An arginine stands out among the phenylalanines and leucines of the site considered here on Replication factor A protein 3, from Petrosaviidae. Its side chain offers both a charged tip for hydrogen bonds and a long stem to pack against.

The target sequence is: MDTSSPAAIVNGEILNKFVGRRVRTVVQVQRNEGGMVFGQSTDGHQLTIKSAMDIPVSHFMEVYGIAEHNQTIRAEVCTDFGPNFDAKAFDGLCKLANDKFKHLFL

The starting design, an 82-residue minibinder, is: MNYQVFRRGDLYVVIGIDDDGNIYIFVWDEDLELLEYYKAPGVEVSEEEARRMARDSKEDIREYPPISDMTEFLKLFFVKRR

The predicted pose of the binder on its target:
Amino acid sequence: MDTSSPAAIVNGEILNKFVGRRVRTVVQVQRNEGGMVFGQSTDGHQLTIKSAMDIPVSHFMEVYGIAEHNQTIRAEVCTDFGPNFDAKAFDGLCKLANDKFKHLFL
Amino acid sequence: MNYQVFRRGDLYVVIGIDDDGNIYIFVWDEDLELLEYYKAPGVEVSEEEARRMARDSKEDIREYPPISDMTEFLKLFFVKRR
């Protein structure tokens, strides 16, 4: 499965506006349980990632998938970004990518 | 400040991030004419400094191959090796 299809770049604050749509986000892994990852969005919200791969706790994972209710994403592709990720800058990009520069980041 | 060049359709998008995490965006068309730019909120820059930053971003377009894959862009721009 590839990640070339358009996906909105989101954080936890706005994820609920995209239920049923393809999204791209980054979470820091807090816990792995049987194909699910429980993690924290870059802006501090708790997210549940279904159909996820095991990624080491504290690593940042990019999630490409379909947004669901209750701060949940059904993952199509997960990518391990490692332990060092600029979460604050990513949140800044999320705002721009969903506001005045929407057309540039799909 | 770190910059990356991102190609979206007919546009070159130069995105910079400074040491404080502030984001700057310069949007250029195919003919390298500046269409718009964004500087981080609350950062004061003179008109002359803004023009210098835009000139520098134009040189980045010439020096760096543009990235079109979003996962690769996010990885290169936001992931630190150390």
């Amino acid at each position: 499965m590839d990640t070339s299809s358009p996906a909105a770049i989101v954080n936890g604050e706005i994820l609920n506006k995209f239920v049923g749509r393809r999204v791209r986000t980054v979470v820091q892994v807090q816990r792995n349980e049987g194909g699910m990852v429980f993690g924290q969005s870059t802006d501090g919200h708790q997210l549940t990632i279904k159909s996820a791969m095991d990624i080491p706790v504290s690593h940042f994972m990019e999630v490409y998938g379909i947004a669901e209710h209750n701060q949940t994403i059904r993952a199509e592709v997960c990518t391990d970004f490692g332990p060092n990720f600029d979460a604050k800058a990513f949140d800044g990009l999320c705002k721009l990518a969903n506001d005045k520069f929407k057309h540039l980041f799909l | 400040m770190n910059y990356q060049v991102f190609r979206r359709g007919d546009l070159y998008v130069v995105i910079g991030i400074d040491d404080d995490g502030n984001i700057y965006i310069f949007v250029w068309d195919e003919d390298l004419e500046l269409l718009e730019y964004y500087k981080a909120p609350g950062v004061e820059v003179s008109e002359e400094e803004a023009r210098r930053m835009a000139r520098d971003s134009k040189e980045d377009i010439r020096e760096y191959p543009p990235i079109s894959d979003m996962t690769e862009f996010l990885k290169l721009f936001f992931v630190k090796r150390r």

That arginine is target R24, and it faces the binder's second helix, while the binder's sheet covers target L96, F101, L104 and F105. All structures and binding outcomes here come from computation, not measurement. Each candidate is made from, and compared with, the best design so far, called the template.

Problem: What happens when V5H, I25L and Y37F are made together? Binder I25, on the third strand, rests against target F101, while V5 and Y37, on the binder's first and fourth strands, have no steady target contact.

Solution: Computed binding goes up sharply, and this candidate becomes the template. Binder L25 reaches target L96 and F105 as well as F101, while the other two edited residues stay out of contact. Leucine branches farther from the backbone than isoleucine and may fit this hydrophobic patch better, though the gain cannot be assigned to one edit.

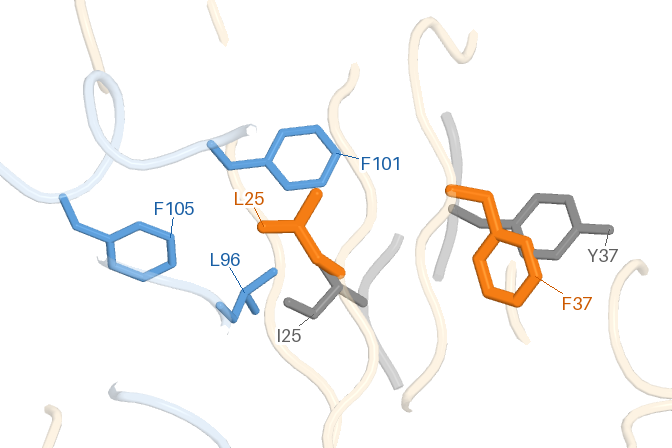
Edits I25L and Y37F are shown with target L96, F101 and F105, with old side chains in gray, new ones in orange and target residues in blue. Each close-up shows one of several predicted models, with close polar atoms joined by dashes; only those that persist from model to model count as bonds in the text.

Problem: Binder I17, on the second strand, only grazes target A89. What does shortening it with I17V do?

Solution: Computed binding goes down, so the template stays. The valine brushes target D86 and A89, and binder F78 loses its contact with target F90. That loss may outweigh the new contacts of binder D20 and I23 with target K88 and A89, respectively.

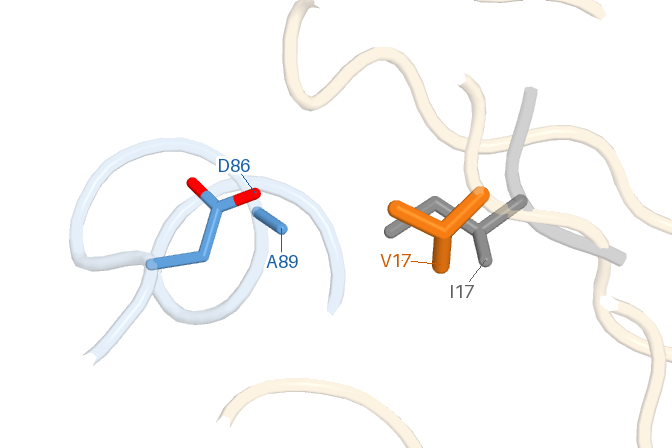
Edit I17V is shown with target D86 and A89.

Problem: How do F6M, L25F and E36L fare together? In the binder's sheet, F6 touches target F105, L25 meets target L96, F101 and F105, and E36 lies against target F101 while forming a salt bridge with target K100.

Solution: Computed binding goes down a long way. Binder M6 has no steady contact, F25 lacks the contact with target F101, and L36 keeps target F101 but cannot form the salt bridge. Any of these losses could contribute.

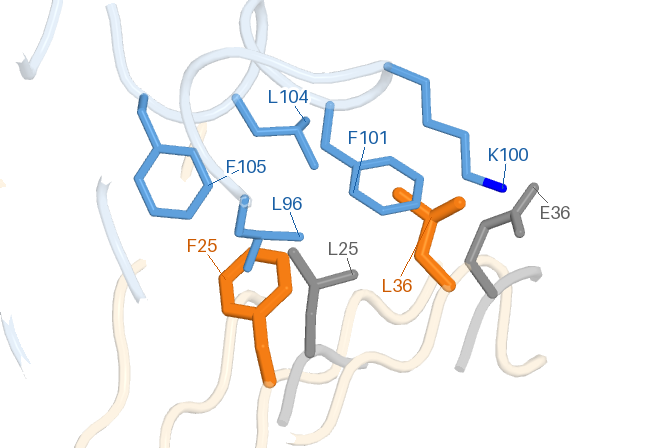
Edits L25F and E36L are shown with target L96, K100, F101, L104 and F105.

Problem: What if L25Y alone replaces the binder leucine that touches target L96, F101 and F105?

Solution: This edit sends computed binding down steeply. The tyrosine retains target L96 and F101 but loses F105. Its rigid ring and polar hydroxyl probably suit this hydrophobic patch less well than leucine does.

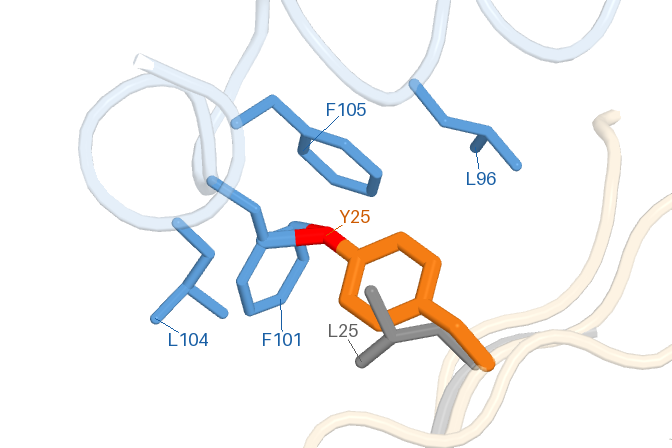
Edit L25Y is shown with target L96, F101, L104 and F105.

Problem: Binder L25 sits in that same patch, Y38 on the fourth strand shares target L96 and F101, and V79, in a loop, touches target F81. What follows from L25F, Y38F and V79R?

Solution: Computed binding goes far down. Binder F25 adds target L104 as binder V13 loses it, F38 keeps the tyrosine's partners, and R79 leaves target F81 to skim N84. Crowding in the sheet or lost loop packing may be responsible, but the edits are not separated.

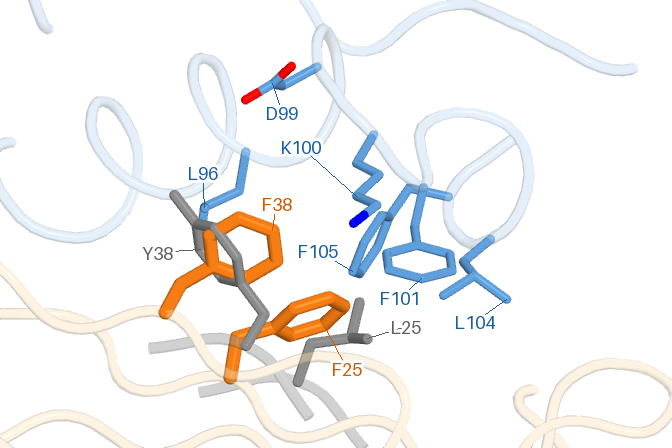
Edits L25F and Y38F are shown with target residues including L96, F101, L104 and F105.

Problem: Binder F77, on the second helix, makes no lasting contact with the target. What is the effect of F77L?

Solution: Computed binding goes up, and F77L joins the template. The leucine has no steady target contact either, but binder F6 gains target L104. The smaller residue may let the binder's helix and sheet settle differently, an indirect effect that the contacts do not establish.

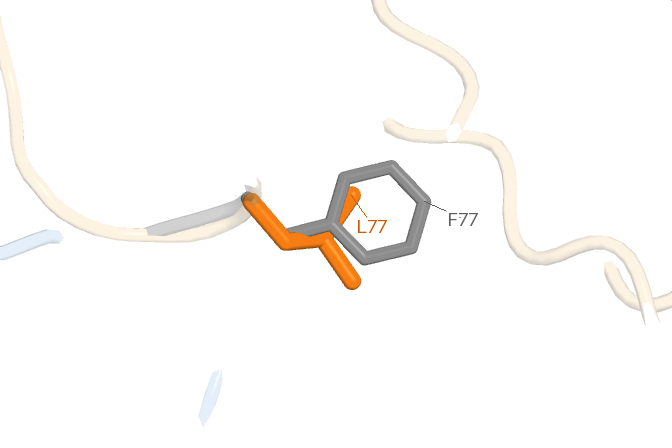
Edit F77L is shown, with no target residue close enough to draw.

Problem: What comes of I17G, T71Y and K75T? Binder I17 now rests on target A89. On the binder's helix, T71 hydrogen-bonds to target R24 and E62 and lies against E62, T79 and F81, while binder K75 also touches target F81.

Solution: Together they bring computed binding down heavily. Binder Y71 meets target E62 and Y64 without either hydrogen bond, T75 hardly reaches target F81, and G17 has no steady contact. Losing the threonine's compact polar fit is a plausible cause, though all three edits remove contacts.

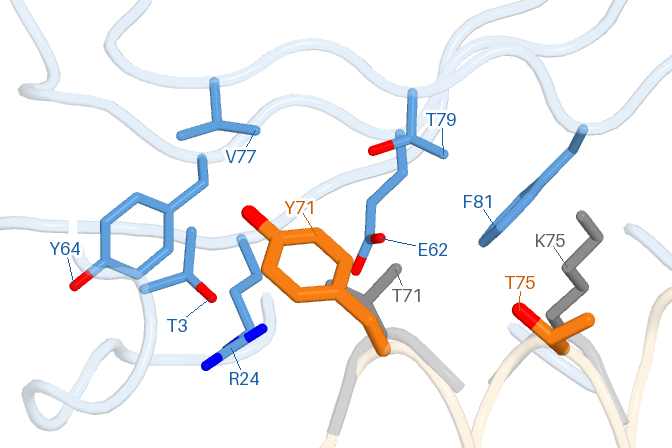
Edits T71Y and K75T are shown with target residues including R24, E62, Y64, T79 and F81.

Problem: Binder M70, on the second helix, spans target I9 and R24. How does M70V compare?

Solution: Computed binding goes down markedly. Valine keeps target R24 but loses I9, and contacts gained elsewhere do not compensate. Methionine's reach probably matters here, and valine's branching next to the backbone is also less favorable in a helix.

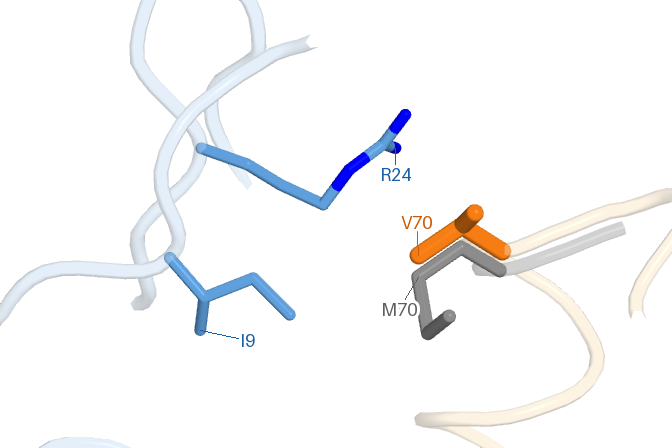
Edit M70V is shown with target I9 and R24.

Problem: What do R8F, D20W and L25M do? Binder R8, on the first strand, touches target L104 and hydrogen-bonds to its backbone. Binder D20, in a loop, bonds through its own backbone to target K88, and binder L25 contacts target L96, F101 and F105.

Solution: Computed binding goes down by a wide margin. Binder W20 preserves the backbone bond and M25 adds target L104, while F8 touches that leucine without a hydrogen bond. The missing arginine bond may matter, although this candidate does not isolate it.

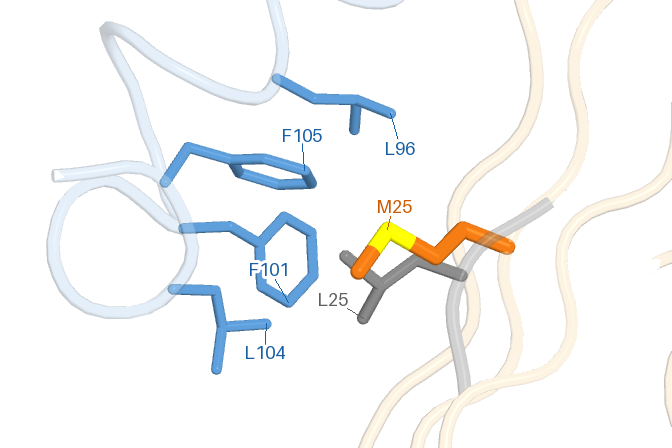
Edit L25M is shown with target L96, F101, L104 and F105.

Problem: Binder K75 and V79 both touch target F81, and binder K80 runs along target N84, F85 and D86, pairing backbones with N84. Where do K75D, V79F and K80N lead?

Solution: Computed binding stays about level, and the template is retained. Binder D75 still meets target F81, but F79 and N80 only brush the target loop, and the backbone bond disappears. Binder M70 also loses target I9. The contacts do not explain why these losses are tolerated.

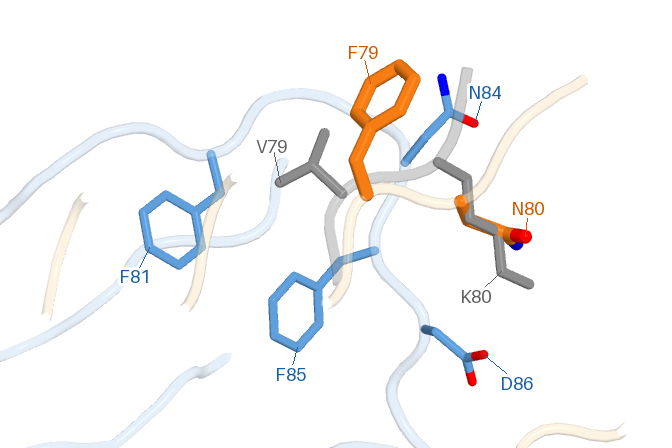
Edits K80N and V79F are shown with target F81, N84, F85 and D86.

Problem: What about K75L alone, at the binder lysine that leans on target F81?

Solution: With leucine, computed binding goes down. The contact with target F81 persists, while binder K80 stops packing against target N84. Since aspartate is tolerated in one combination, this position may prefer a charged group that can face water.

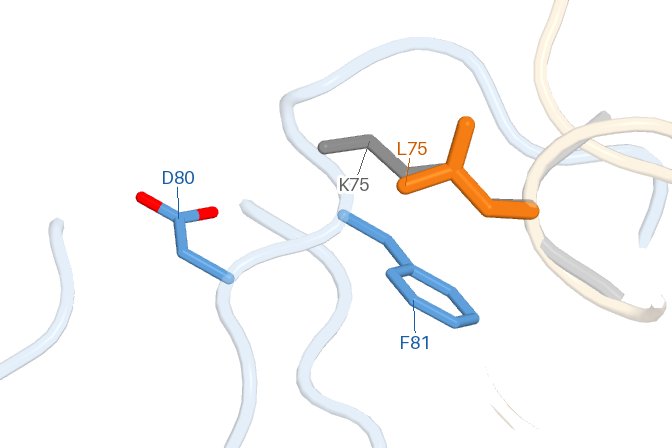
Edit K75L is shown with target D80 and F81.

Problem: Binder R82, at the end of the chain, makes glancing contact with target N84. How does R82A perform?

Solution: Computed binding is essentially unchanged, and the edit is not kept. Alanine has no steady contact, which suggests that the arginine contributes little.

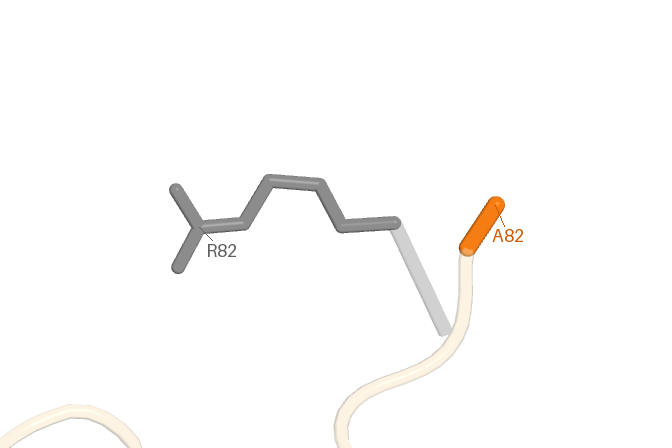
Edit R82A is shown with the old binder laid onto the new pose and no target residue close enough to draw.

Problem: The ring of binder Y38 lies against target L96 and F101. What does Y38S bring?

Solution: Computed binding holds roughly steady, so the template keeps its tyrosine. Serine touches only target F101, and binder E36 gains a salt bridge with target K100, which may offset the lost packing.

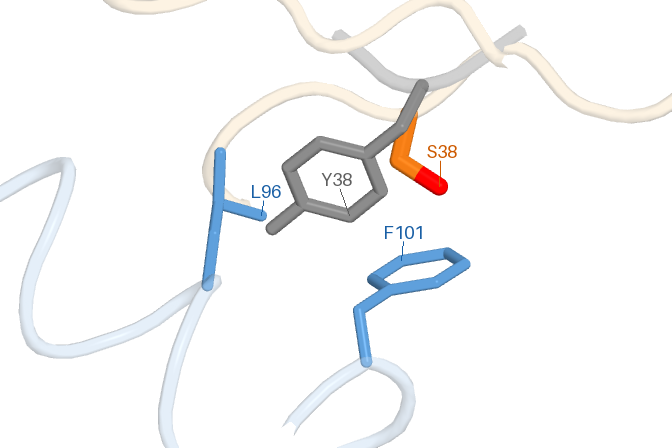
Edit Y38S is shown with target L96 and F101.

Problem: In the template carrying F77L, binder I17 sits against target A89. What does I17V do in this setting?

Solution: Here computed binding goes up, and I17V enters the template. The valine again lightly touches target D86 and A89, but this time binder F78 keeps target F90. The two I17V candidates differ only at binder position 77, so leucine there may change how valine is accommodated. An edit's predicted effect can depend on its surroundings.

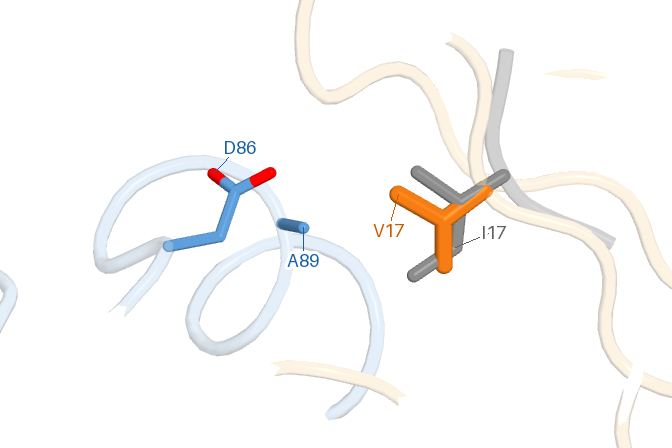
Edit I17V is shown beside target D86 and A89.

Problem: Y38F removes just the hydroxyl from the binder ring that touches target L96 and F101. What is the result?

Solution: Computed binding goes down sharply. The ring keeps both partners, but binder L25 loses target L96, and binder I23 trades target A89 for L93. The salt bridge seen with serine also appears, so it offers no sure compensation. Tyrosine and serine share a hydroxyl, hinting that polarity helps here, although no target hydrogen bond accounts for it.

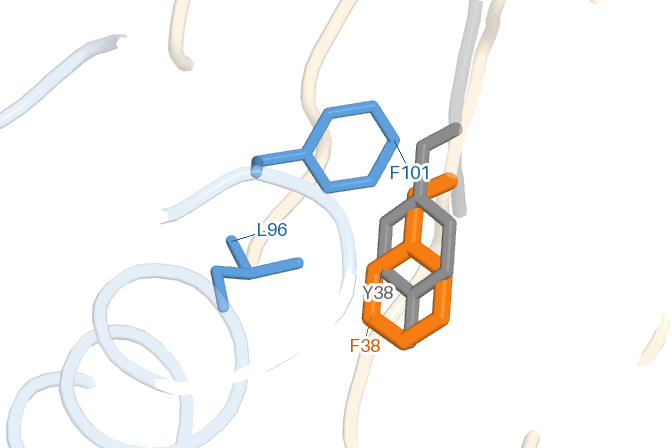
Edit Y38F is shown with target L96 and F101.

Problem: How does a candidate with G21H, M70Q and V79L fare? Binder G21, on the third strand, skims target D86, K88 and A89. Binder M70 touches target I9 and R24, and binder V79 touches target F81.

Solution: Computed binding goes far down despite new hydrogen bonds. Binder H21 bonds to target D86, Q70 bonds to target R24 and the backbone of A7, and L79 adds target F85. However, the contact with target I9 vanishes, as does binder K80's packing on target N84 and D86. Polar groups must shed water to pair up, so the new bonds may not repay the lost packing.

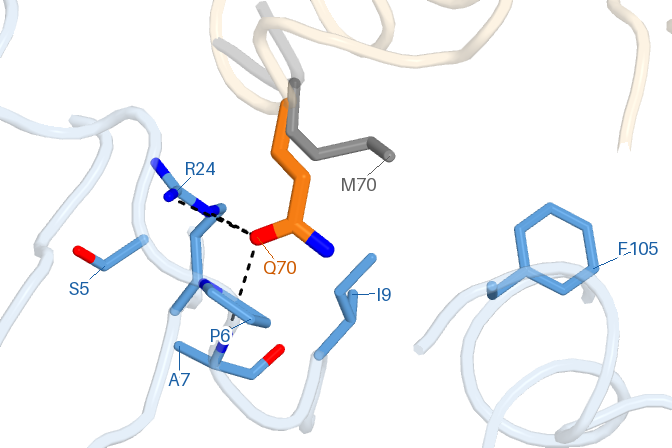
Edit M70Q is shown with target residues including A7, I9 and R24.

Problem: What is the effect of G21Y, Y38W and F78H? Binder G21 grazes target D86, K88 and A89, and binder Y38 meets target L96 and F101. Binder F78, on the helix, nestles among target F85, D86, A89, F90 and L93, pairing backbones with D86.

Solution: These edits take computed binding down steeply. Binder Y21 rests on target D86 and W38 adds target K100, but H78 gives up the whole pocket for packing and a hydrogen bond at target N84. A polar ring probably suits that pocket poorly, though the other edits may share responsibility.

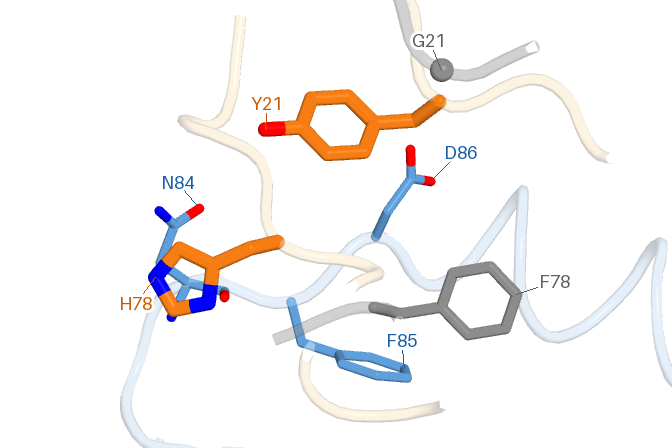
Edits F78H and G21Y are shown with target N84, F85 and D86, with the old binder laid onto the new pose.

The best design overall carries V5H, I17V, I25L, Y37F and F77L. Its computed binding is far above that of the start, and its interface is predicted with confidence.

Its sequence is: MNYQHFRRGDLYVVIGVDDDGNIYLFVWDEDLELLEFYKAPGVEVSEEEARRMARDSKEDIREYPPISDMTEFLKLLFVKRR

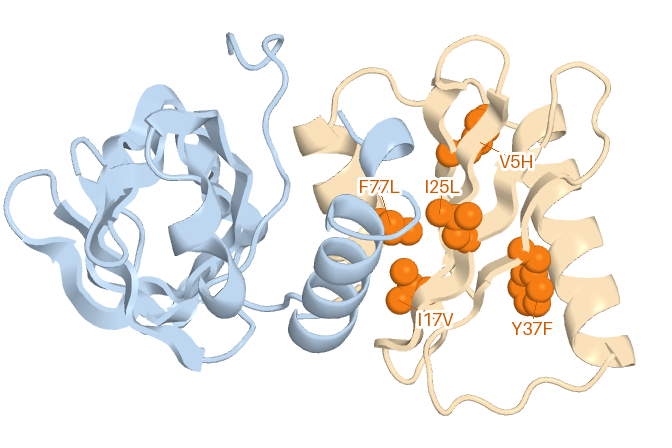
The whole final complex is shown with the target in pale blue, the binder in pale orange and the side chains that differ from the start as orange spheres.

The predictions favor a binder whose sheet covers target L96, F101, L104 and F105 with well-fitted hydrophobic side chains. On the binder, that means leucine at 25, accompanied by F6 and by R8 bonding to the target backbone. Binder position 38 does best with tyrosine or serine, both of which bear a hydroxyl.

Along the binder's helix, the favored designs keep a long nonpolar M70 against target I9 and R24, a small T71 hydrogen-bonding to target R24 and E62, and hydrophobic L74 and F78 among the target's phenylalanines. Support for binder F6, R8, T71 and F78 comes from contacts and combined edits, and for L74 from contacts alone. Leucine is preferred at binder position 77, and valine at 17 helps only alongside it.

The predictions argue most directly against tyrosine at binder position 25, phenylalanine at 38, valine at 70 and leucine at 75. More tentatively, they discourage any aromatic ring at 25 and the exchange of hydrophobic packing at 70 or 78 for polar contacts.